# Shaping a small binder to a flavodoxin-like domain

A binder for this site faces two chemical tasks. It must cover the aromatic and methionine side chains of a helix, and it must also fit against glycine-rich loops, where much of the available surface is polar backbone. The target is a flavodoxin-like domain-containing protein from Candidatus Bipolaricaulota, and the binder is a helical miniprotein of 89 residues.

Target sequence: MKTAVVYYSRFGTTRIVATALAQELGAEVREIKAVRECGFMGMGFRSVFGIRMPIRPMNLDFAGVERVVLCTPIWAGKPANPARTFLQEAKLEGKKLAIAFTTGGGETGPALEAVRKLAAGKGVEVKLLGAIVTRNKDEGKLRAEGKGLAGKLAG

Starting binder: ESRLEREIRAAKEQIDDLREGDSALKAMAGFSEEQSREVKRKFLLFSKENGEVDTSFLDNLFRNGSLKQIREVVQELIPEEEARLAELQ

The two are predicted to dock like this:
């Protein structure tokens, strides 16, 4: 299945996971970049109040791709604000959408539900691929876990 | 980028973040007790979910302080960080 991996990463851990997953799948990679990155308080308050974070221009057209895998951290029980902006703007109609979360810990249910609500407006089916706890893990462990997510798609 | 250059950039980013925090907390000055508790709860959830940055100072501040007290701490930290930036330059 022709797959693209799309990710947002503020501090690099989601990038490690997403790029390892994409390498294992032989998938193309697209990075979501916020127009303006924020520090911890800025991210926190934007997440708490649901303030939209604009993203830099990127290819939002997935012609020739059957499945998009979105890799995003969880912020305040939702996908990170730039990843939510991507979901709002991307041309995902007719595609399969899989989600991989990164998190310091906690539940993924609310964040998955937030993705499903955004995707329902586009008529896109959403699969939770998994969640990777990033706390106290070095790059080698993050890469191994990212590669492990590929097995969830093959099945 | 040298170690000194990284330190300067980090200090500037921290000052910007503290100023954003001050502005946000100022805007919350009229919040009810319930609104304030909800903001703190959501911010602590955000902090717990972030495995990439040491947030123990902010966690303690948001757990134990009122939004007004949190803002007062932020306002005290700004000139301290500005002084540190000046020493680096």

All structures and binding outcomes here are computed, and none is measured in the laboratory. Each mutant is made from, and compared with, the baseline, meaning the best design so far. Changes are always in the binder.

## Leu45 to Asp

Leu45, in the binder's second helix, rests against target Ala76. The predicted grip of the Asp mutant loosens, and Leu stays. Aspartate makes no steady contact, probably because a short, charged side chain is a poor partner for a methyl group.

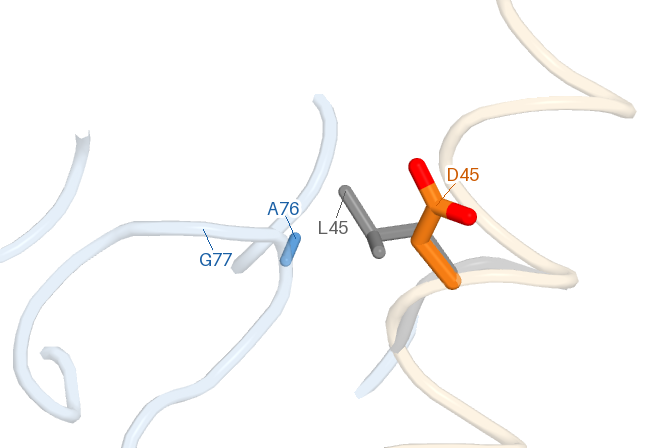
Leu45 to Asp near target Ala76 and Gly77, with the old side chain gray, the new one orange and target residues blue. The close-ups each come from a single predicted structure, whose polar contacts are dashed; the description keeps to bonds found in a majority of the models.

## Lys42 to Asp, Leu45 to Phe and Asn50 to Asp

Lys42 and Leu45 touch target Val48 and Ala76, respectively. Asn50, in the following loop, lies against target Phe40 and hydrogen-bonds through its backbone to target Arg135.

Given these changes, predicted binding drops sharply. The mutant has no reliable placement on the target. Two new carboxylates near nonpolar groups may be costly, but the changes cannot be separated.

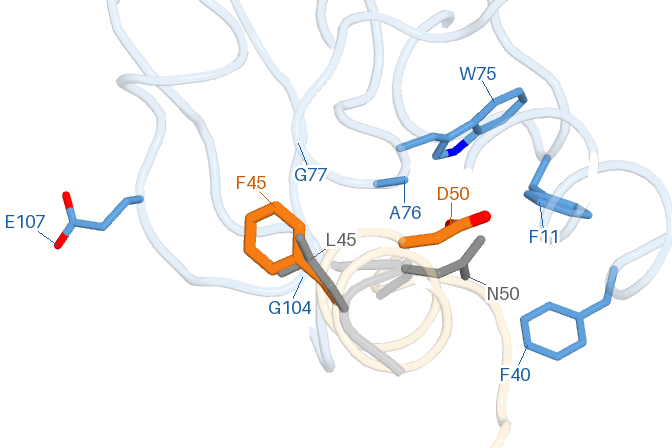
Asn50 to Asp and Leu45 to Phe, with target Phe40, Trp75 and Ala76.

## Phe43 to Tyr

Phe43, in the second helix, contacts target Phe40, Met41, Gly44, Phe45 and Val48. Here predicted binding goes up, and Tyr43 joins the baseline.

The ring keeps target Phe40, Gly44 and Phe45, and its hydroxyl shows no hydrogen bond to the target. Elsewhere, binder Glu20 reaches target Gly42, and binder Val53 meets target Phe40 as binder Leu58 leaves it. These shifts do not clearly explain the gain.

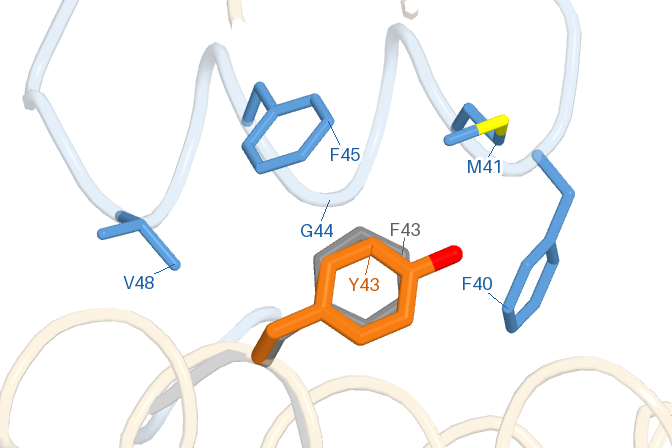
Phe43 to Tyr among target Phe40, Met41, Gly44, Phe45 and Val48.

## Leu18 to Ser, Leu45 to Ala and Ser47 to Asn

Leu18, in the first helix, grazes target Met41. Leu45 touches target Ala76, and Ser47 touches target Phe40. On this prediction, the changes would make binding much weaker, and no dependable complex emerges. Shortening two leucines may cost packing within the binder as well as at the interface.

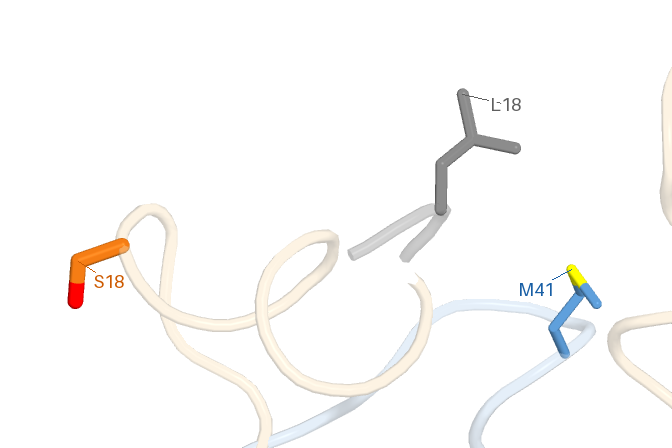
Leu18 to Ser near target Met41, with the mutant overlaid on the baseline pose.

## Phe46 to Glu, Ser47 to Arg and Phe62 to Asn

Phe46 nestles among target Phe40, Met43, Gly44, Trp75 and Ala76, while Ser47 borders target Phe40. Phe62, in the third helix, covers target Met41 and Phe45.

The modelled grip loosens greatly, and the mutant's position becomes uncertain. Replacing two rings with polar groups probably leaves hydrophobic target surface poorly covered.

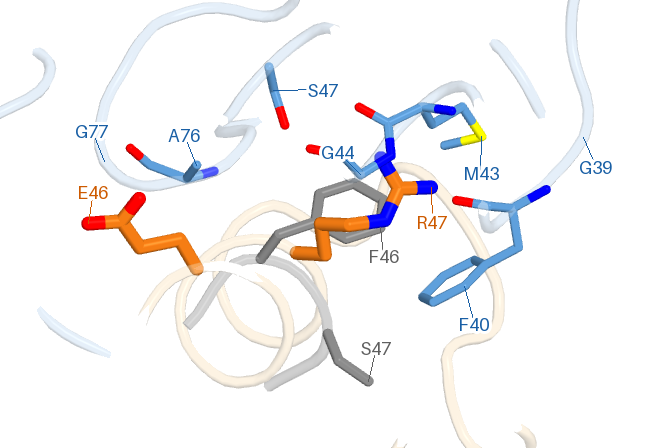
Phe46 to Glu and Ser47 to Arg, overlaid on the baseline pose near target Phe40, Met43 and Ala76.

## Ala24 to Tyr, Ser36 to Ala and Gly51 to Pro

Ala24, in the first helix, touches target Phe45. Ser36 has no steady target contact, and Gly51, in the loop, only brushes target Gly104 and Arg135. With these changes, predicted binding rises markedly, and all three enter the baseline.

Tyr24 spans target Phe45 and Phe49, Pro51 settles against target Gly104 and Arg135, and Ala36 remains out of contact. Binder Asn50 gains hydrogen bonds to target Trp75 and the backbone of target Ile74. Wider aromatic cover and a stiffer loop are both plausible causes, though neither is isolated.

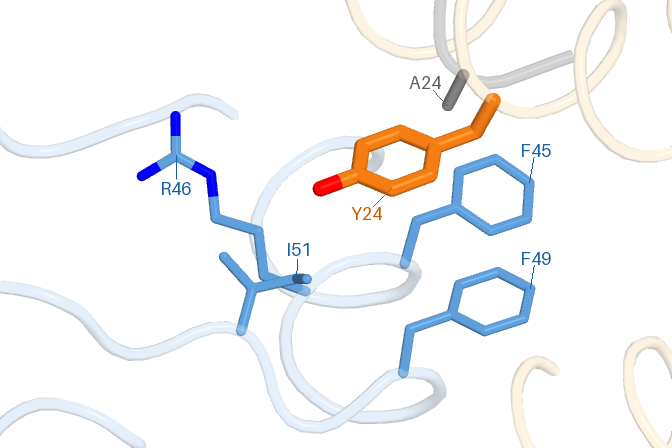
Ala24 to Tyr beside target Phe45, Arg46, Phe49 and Ile51.

## Thr55 to Asn

Thr55, farther along the loop, leans on target Phe40. Predicted binding stays about where it was, so Thr is retained. Asparagine makes the same contact, suggesting that either small polar residue can serve here.

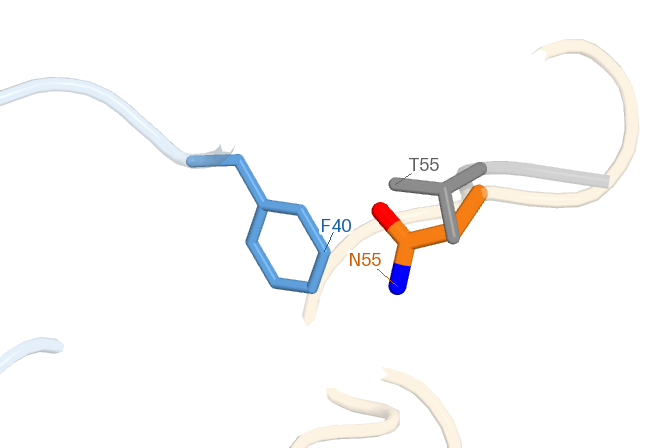
Thr55 to Asn beside target Phe40.

## Asn50 to Arg

Asn50 touches target Phe40 and hydrogen-bonds to target Trp75 and the Ile74 backbone. On this prediction, arginine would make binding far weaker. It lies against target Phe40 and Trp75 but forms neither bond. The compact amide seems to offer a geometry that the long cation cannot match.

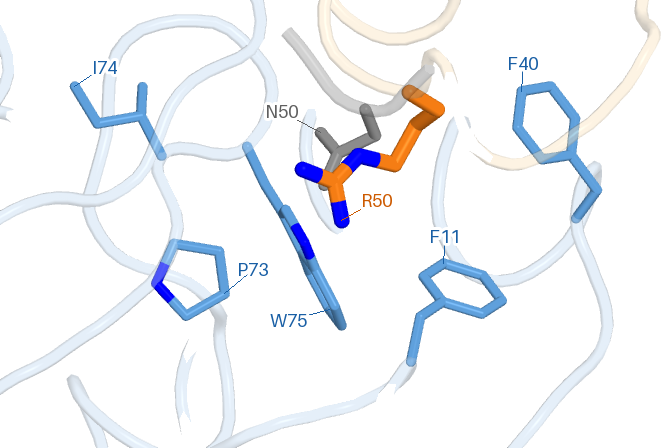
Asn50 to Arg among target Phe40, Ile74 and Trp75.

## Lys42 to Glu, Phe46 to Leu and Glu49 to Lys

Lys42 touches target Val48, and Phe46 sits between target Phe40 and Trp75. Glu49, ending the second helix, hydrogen-bonds to the backbone of target Ala76, Gly77 and Gly104.

The computed grip slackens severely, with no trustworthy bound arrangement. Lysine cannot accept hydrogen bonds as a carboxylate does, and leucine fills less space than phenylalanine, but any of the changes could contribute.

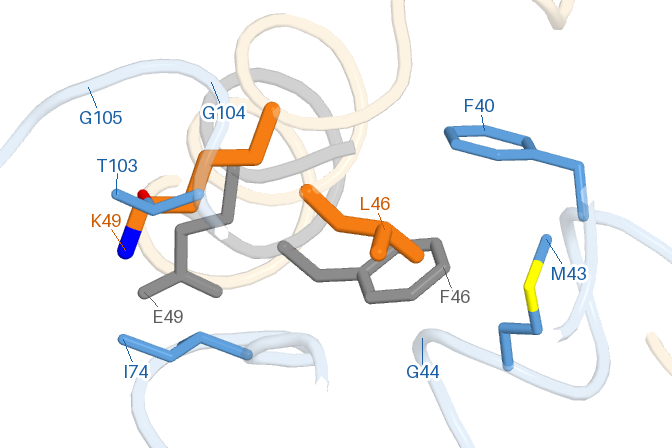
Phe46 to Leu and Glu49 to Lys, with target Phe40, Met43, Ile74 and Gly104.

## Tyr24 to Met, Val53 to Phe and Leu58 to Ile

Tyr24 covers target Phe45 and Phe49, Val53 touches target Phe11 and Phe40, and Leu58 meets target Met41. Given these changes, expected binding falls steeply.

Met24 keeps both partners, Phe53 additionally reaches target Gly39 and Met43, and Ile58 only skims target Phe40. Binder Asn50 loses its contact with target Phe40 and its bond to target Ile74. The larger ring may displace the loop, although the cause is not isolated.

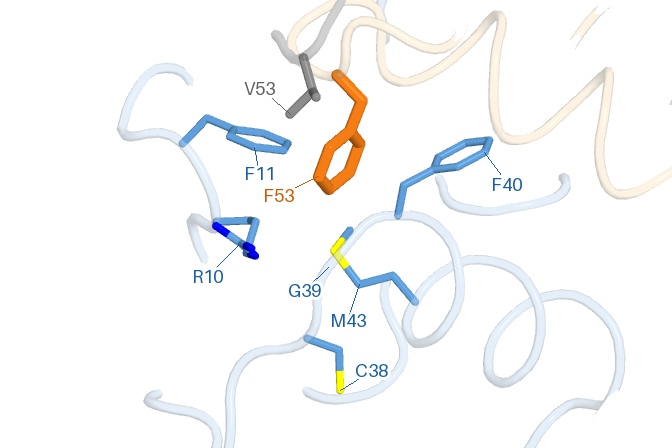
Val53 to Phe among target Phe11, Gly39, Phe40 and Met43.

## Glu20 to Gln, Phe46 to Tyr and Pro51 to Tyr

Glu20, in the first helix, forms a salt bridge with target Arg46. Phe46 lies in the pocket by target Trp75, and Pro51 rests on target Gly104 and Arg135. Here predicted binding goes down a long way.

Gln20 keeps only a hydrogen bond to target Arg46. Tyr46 adds bonds to target Arg10 and Phe40, and Tyr51 to target Thr134 and Arg135, while binder Glu49 loses its bond to target Ala76. The new bonds may not repay the lost charge pair, loop stiffness or backbone contact.

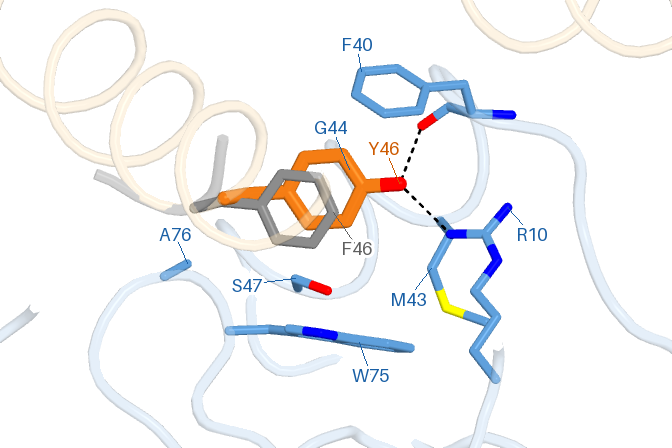
Phe46 to Tyr with target Arg10, Phe40, Met43 and Trp75.

## Glu49 to Leu

Glu49 touches target Ile74 and Ala76 and bonds to the backbone of target Ala76, Gly77 and Gly104. On this prediction, leucine would weaken binding greatly.

Of those bonds, only the one between backbones, to target Gly104, survives. Binder Leu45 and Asn50 also lose contacts. The carboxylate probably anchors this region by accepting hydrogen bonds from backbone NH groups, which a hydrocarbon cannot do.

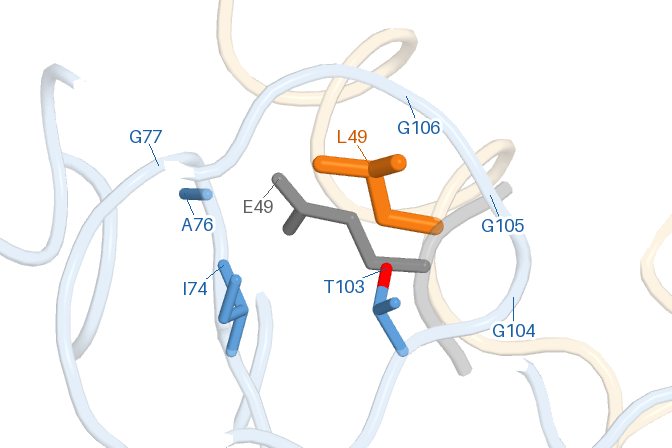
Glu49 to Leu near target Ile74, Ala76, Gly77 and Gly104.

## Met28 to Leu

Met28, in the first helix, touches target Phe45 and Phe49. The predicted grip neither tightens nor loosens appreciably, and Met stays. Leucine keeps only target Phe49, perhaps enough because binder Tyr24 covers both rings.

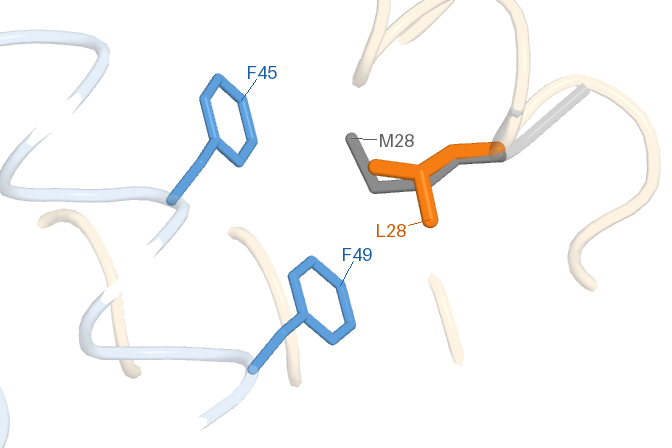
Met28 to Leu beside target Phe45 and Phe49.

## Lys48 to Ser

Lys48, late in the second helix, touches target Gly105 and bonds through its backbone to target Arg135. With serine, computed binding stays roughly level, so Lys remains. The Gly105 contact disappears but the bond persists, suggesting that the backbone matters more than the side chain.

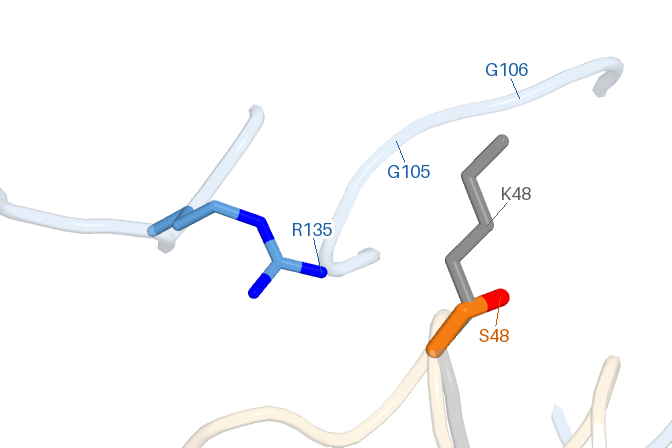
Lys48 to Ser near target Gly105, Gly106 and Arg135.

## Tyr24 to Gly

Tyr24 lies across target Phe45 and Phe49. For this mutant, predicted binding goes down sharply. Glycine scarcely reaches target Phe45, and binder Val39 and Phe62 also lose their hold on this aromatic pair. Lost packing and glycine's tendency to destabilize helices may both contribute.

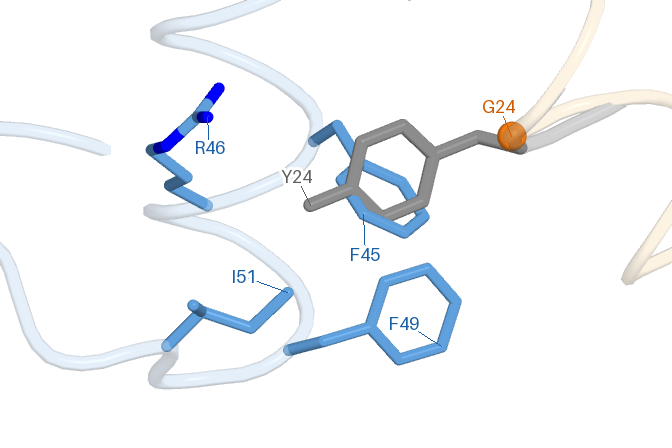
Tyr24 to Gly beside target Phe45 and Phe49.

## Asp17 to Ala, Phe31 to Val and Lys42 to Arg

Asp17, in the first helix, hydrogen-bonds to the backbone of target Phe40, Met41 and Gly42. Phe31, in the loop after that helix, touches target Phe49, and Lys42 touches target Val48. On this prediction, the changes would make binding much weaker.

Ala17 forms none of those bonds, and Val31 has no steady contact. Arg42 gains bonds to the backbone of target Val48 and Ala76 but approaches the like charge of target Lys78. Aspartate probably caps the start of the target helix, so its removal is one likely cost among several.

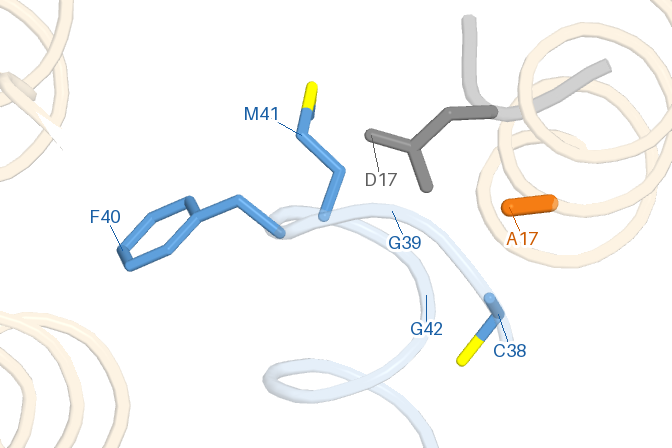
Asp17 to Ala near target Gly39, Phe40, Met41 and Gly42.

## Tyr24 to Ala, Glu49 to Gln and Pro51 to Gly

Tyr24 covers target Phe45 and Phe49, Glu49 binds the backbone around target Ala76, and Pro51 rests on target Gly104 and Arg135. The modelled grip loosens greatly.

Ala24 reaches only target Phe45, and Gly51 makes glancing contacts. Gln49 bonds to target Gly77, Gly104 and Glu107 but no longer to Ala76, and binder Asn50 loses both its hydrogen bonds. Two of these changes reverse earlier ones, so the loss cannot be assigned to glutamine alone.

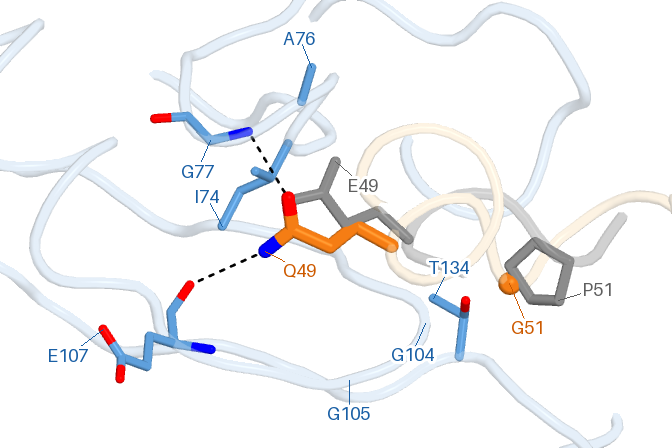
Glu49 to Gln and Pro51 to Gly, with target Ala76, Gly77, Gly104 and Glu107.

## What the target asks of a binder

The best design carries Phe43 to Tyr, Ala24 to Tyr, Ser36 to Ala and Gly51 to Pro. It is predicted to bind far better than the starting binder, with a confidently modelled interface.

Final binder: ESRLEREIRAAKEQIDDLREGDSYLKAMAGFSEEQAREVKRKYLLFSKENPEVDTSFLDNLFRNGSLKQIREVVQELIPEEEARLAELQ

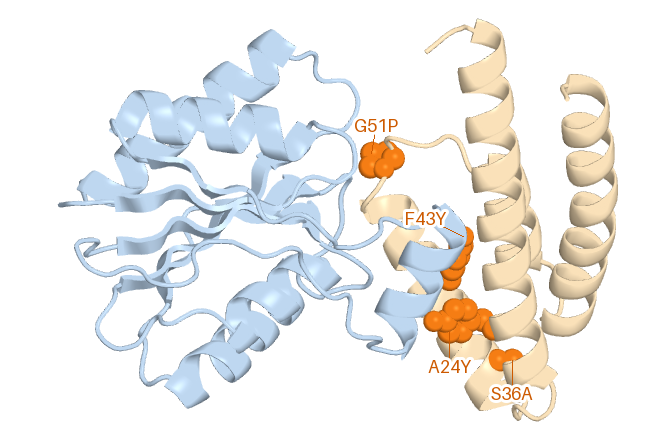
The final complex, with the target pale blue, the binder pale orange and side chains that differ from the start as orange spheres.

Along the target helix, the predictions favor broad nonpolar cover: a large residue such as Tyr at binder position 24 over target Phe45 and Phe49, and Tyr rather than Phe at 43. Beside target Ala76, they prefer Leu to Asp at binder position 45.

Against the target loops, they favor precisely placed polar groups, above all binder Glu49 for the Ala76–Gly77 backbone and binder Asn50 for Ile74 and Trp75. Binder Asp17 at the start of the target helix, Phe46 in the pocket and Pro51 in the loop also look worth keeping, although each is tested only alongside other changes. Binder positions 28, 48 and 55 tolerate the alternatives tried.

The predictions argue against glycine at binder position 24, leucine at 49 and arginine at 50. They also caution against adding bulk or hydrogen bonds at the expense of the contacts made by binder Glu49 and Asn50.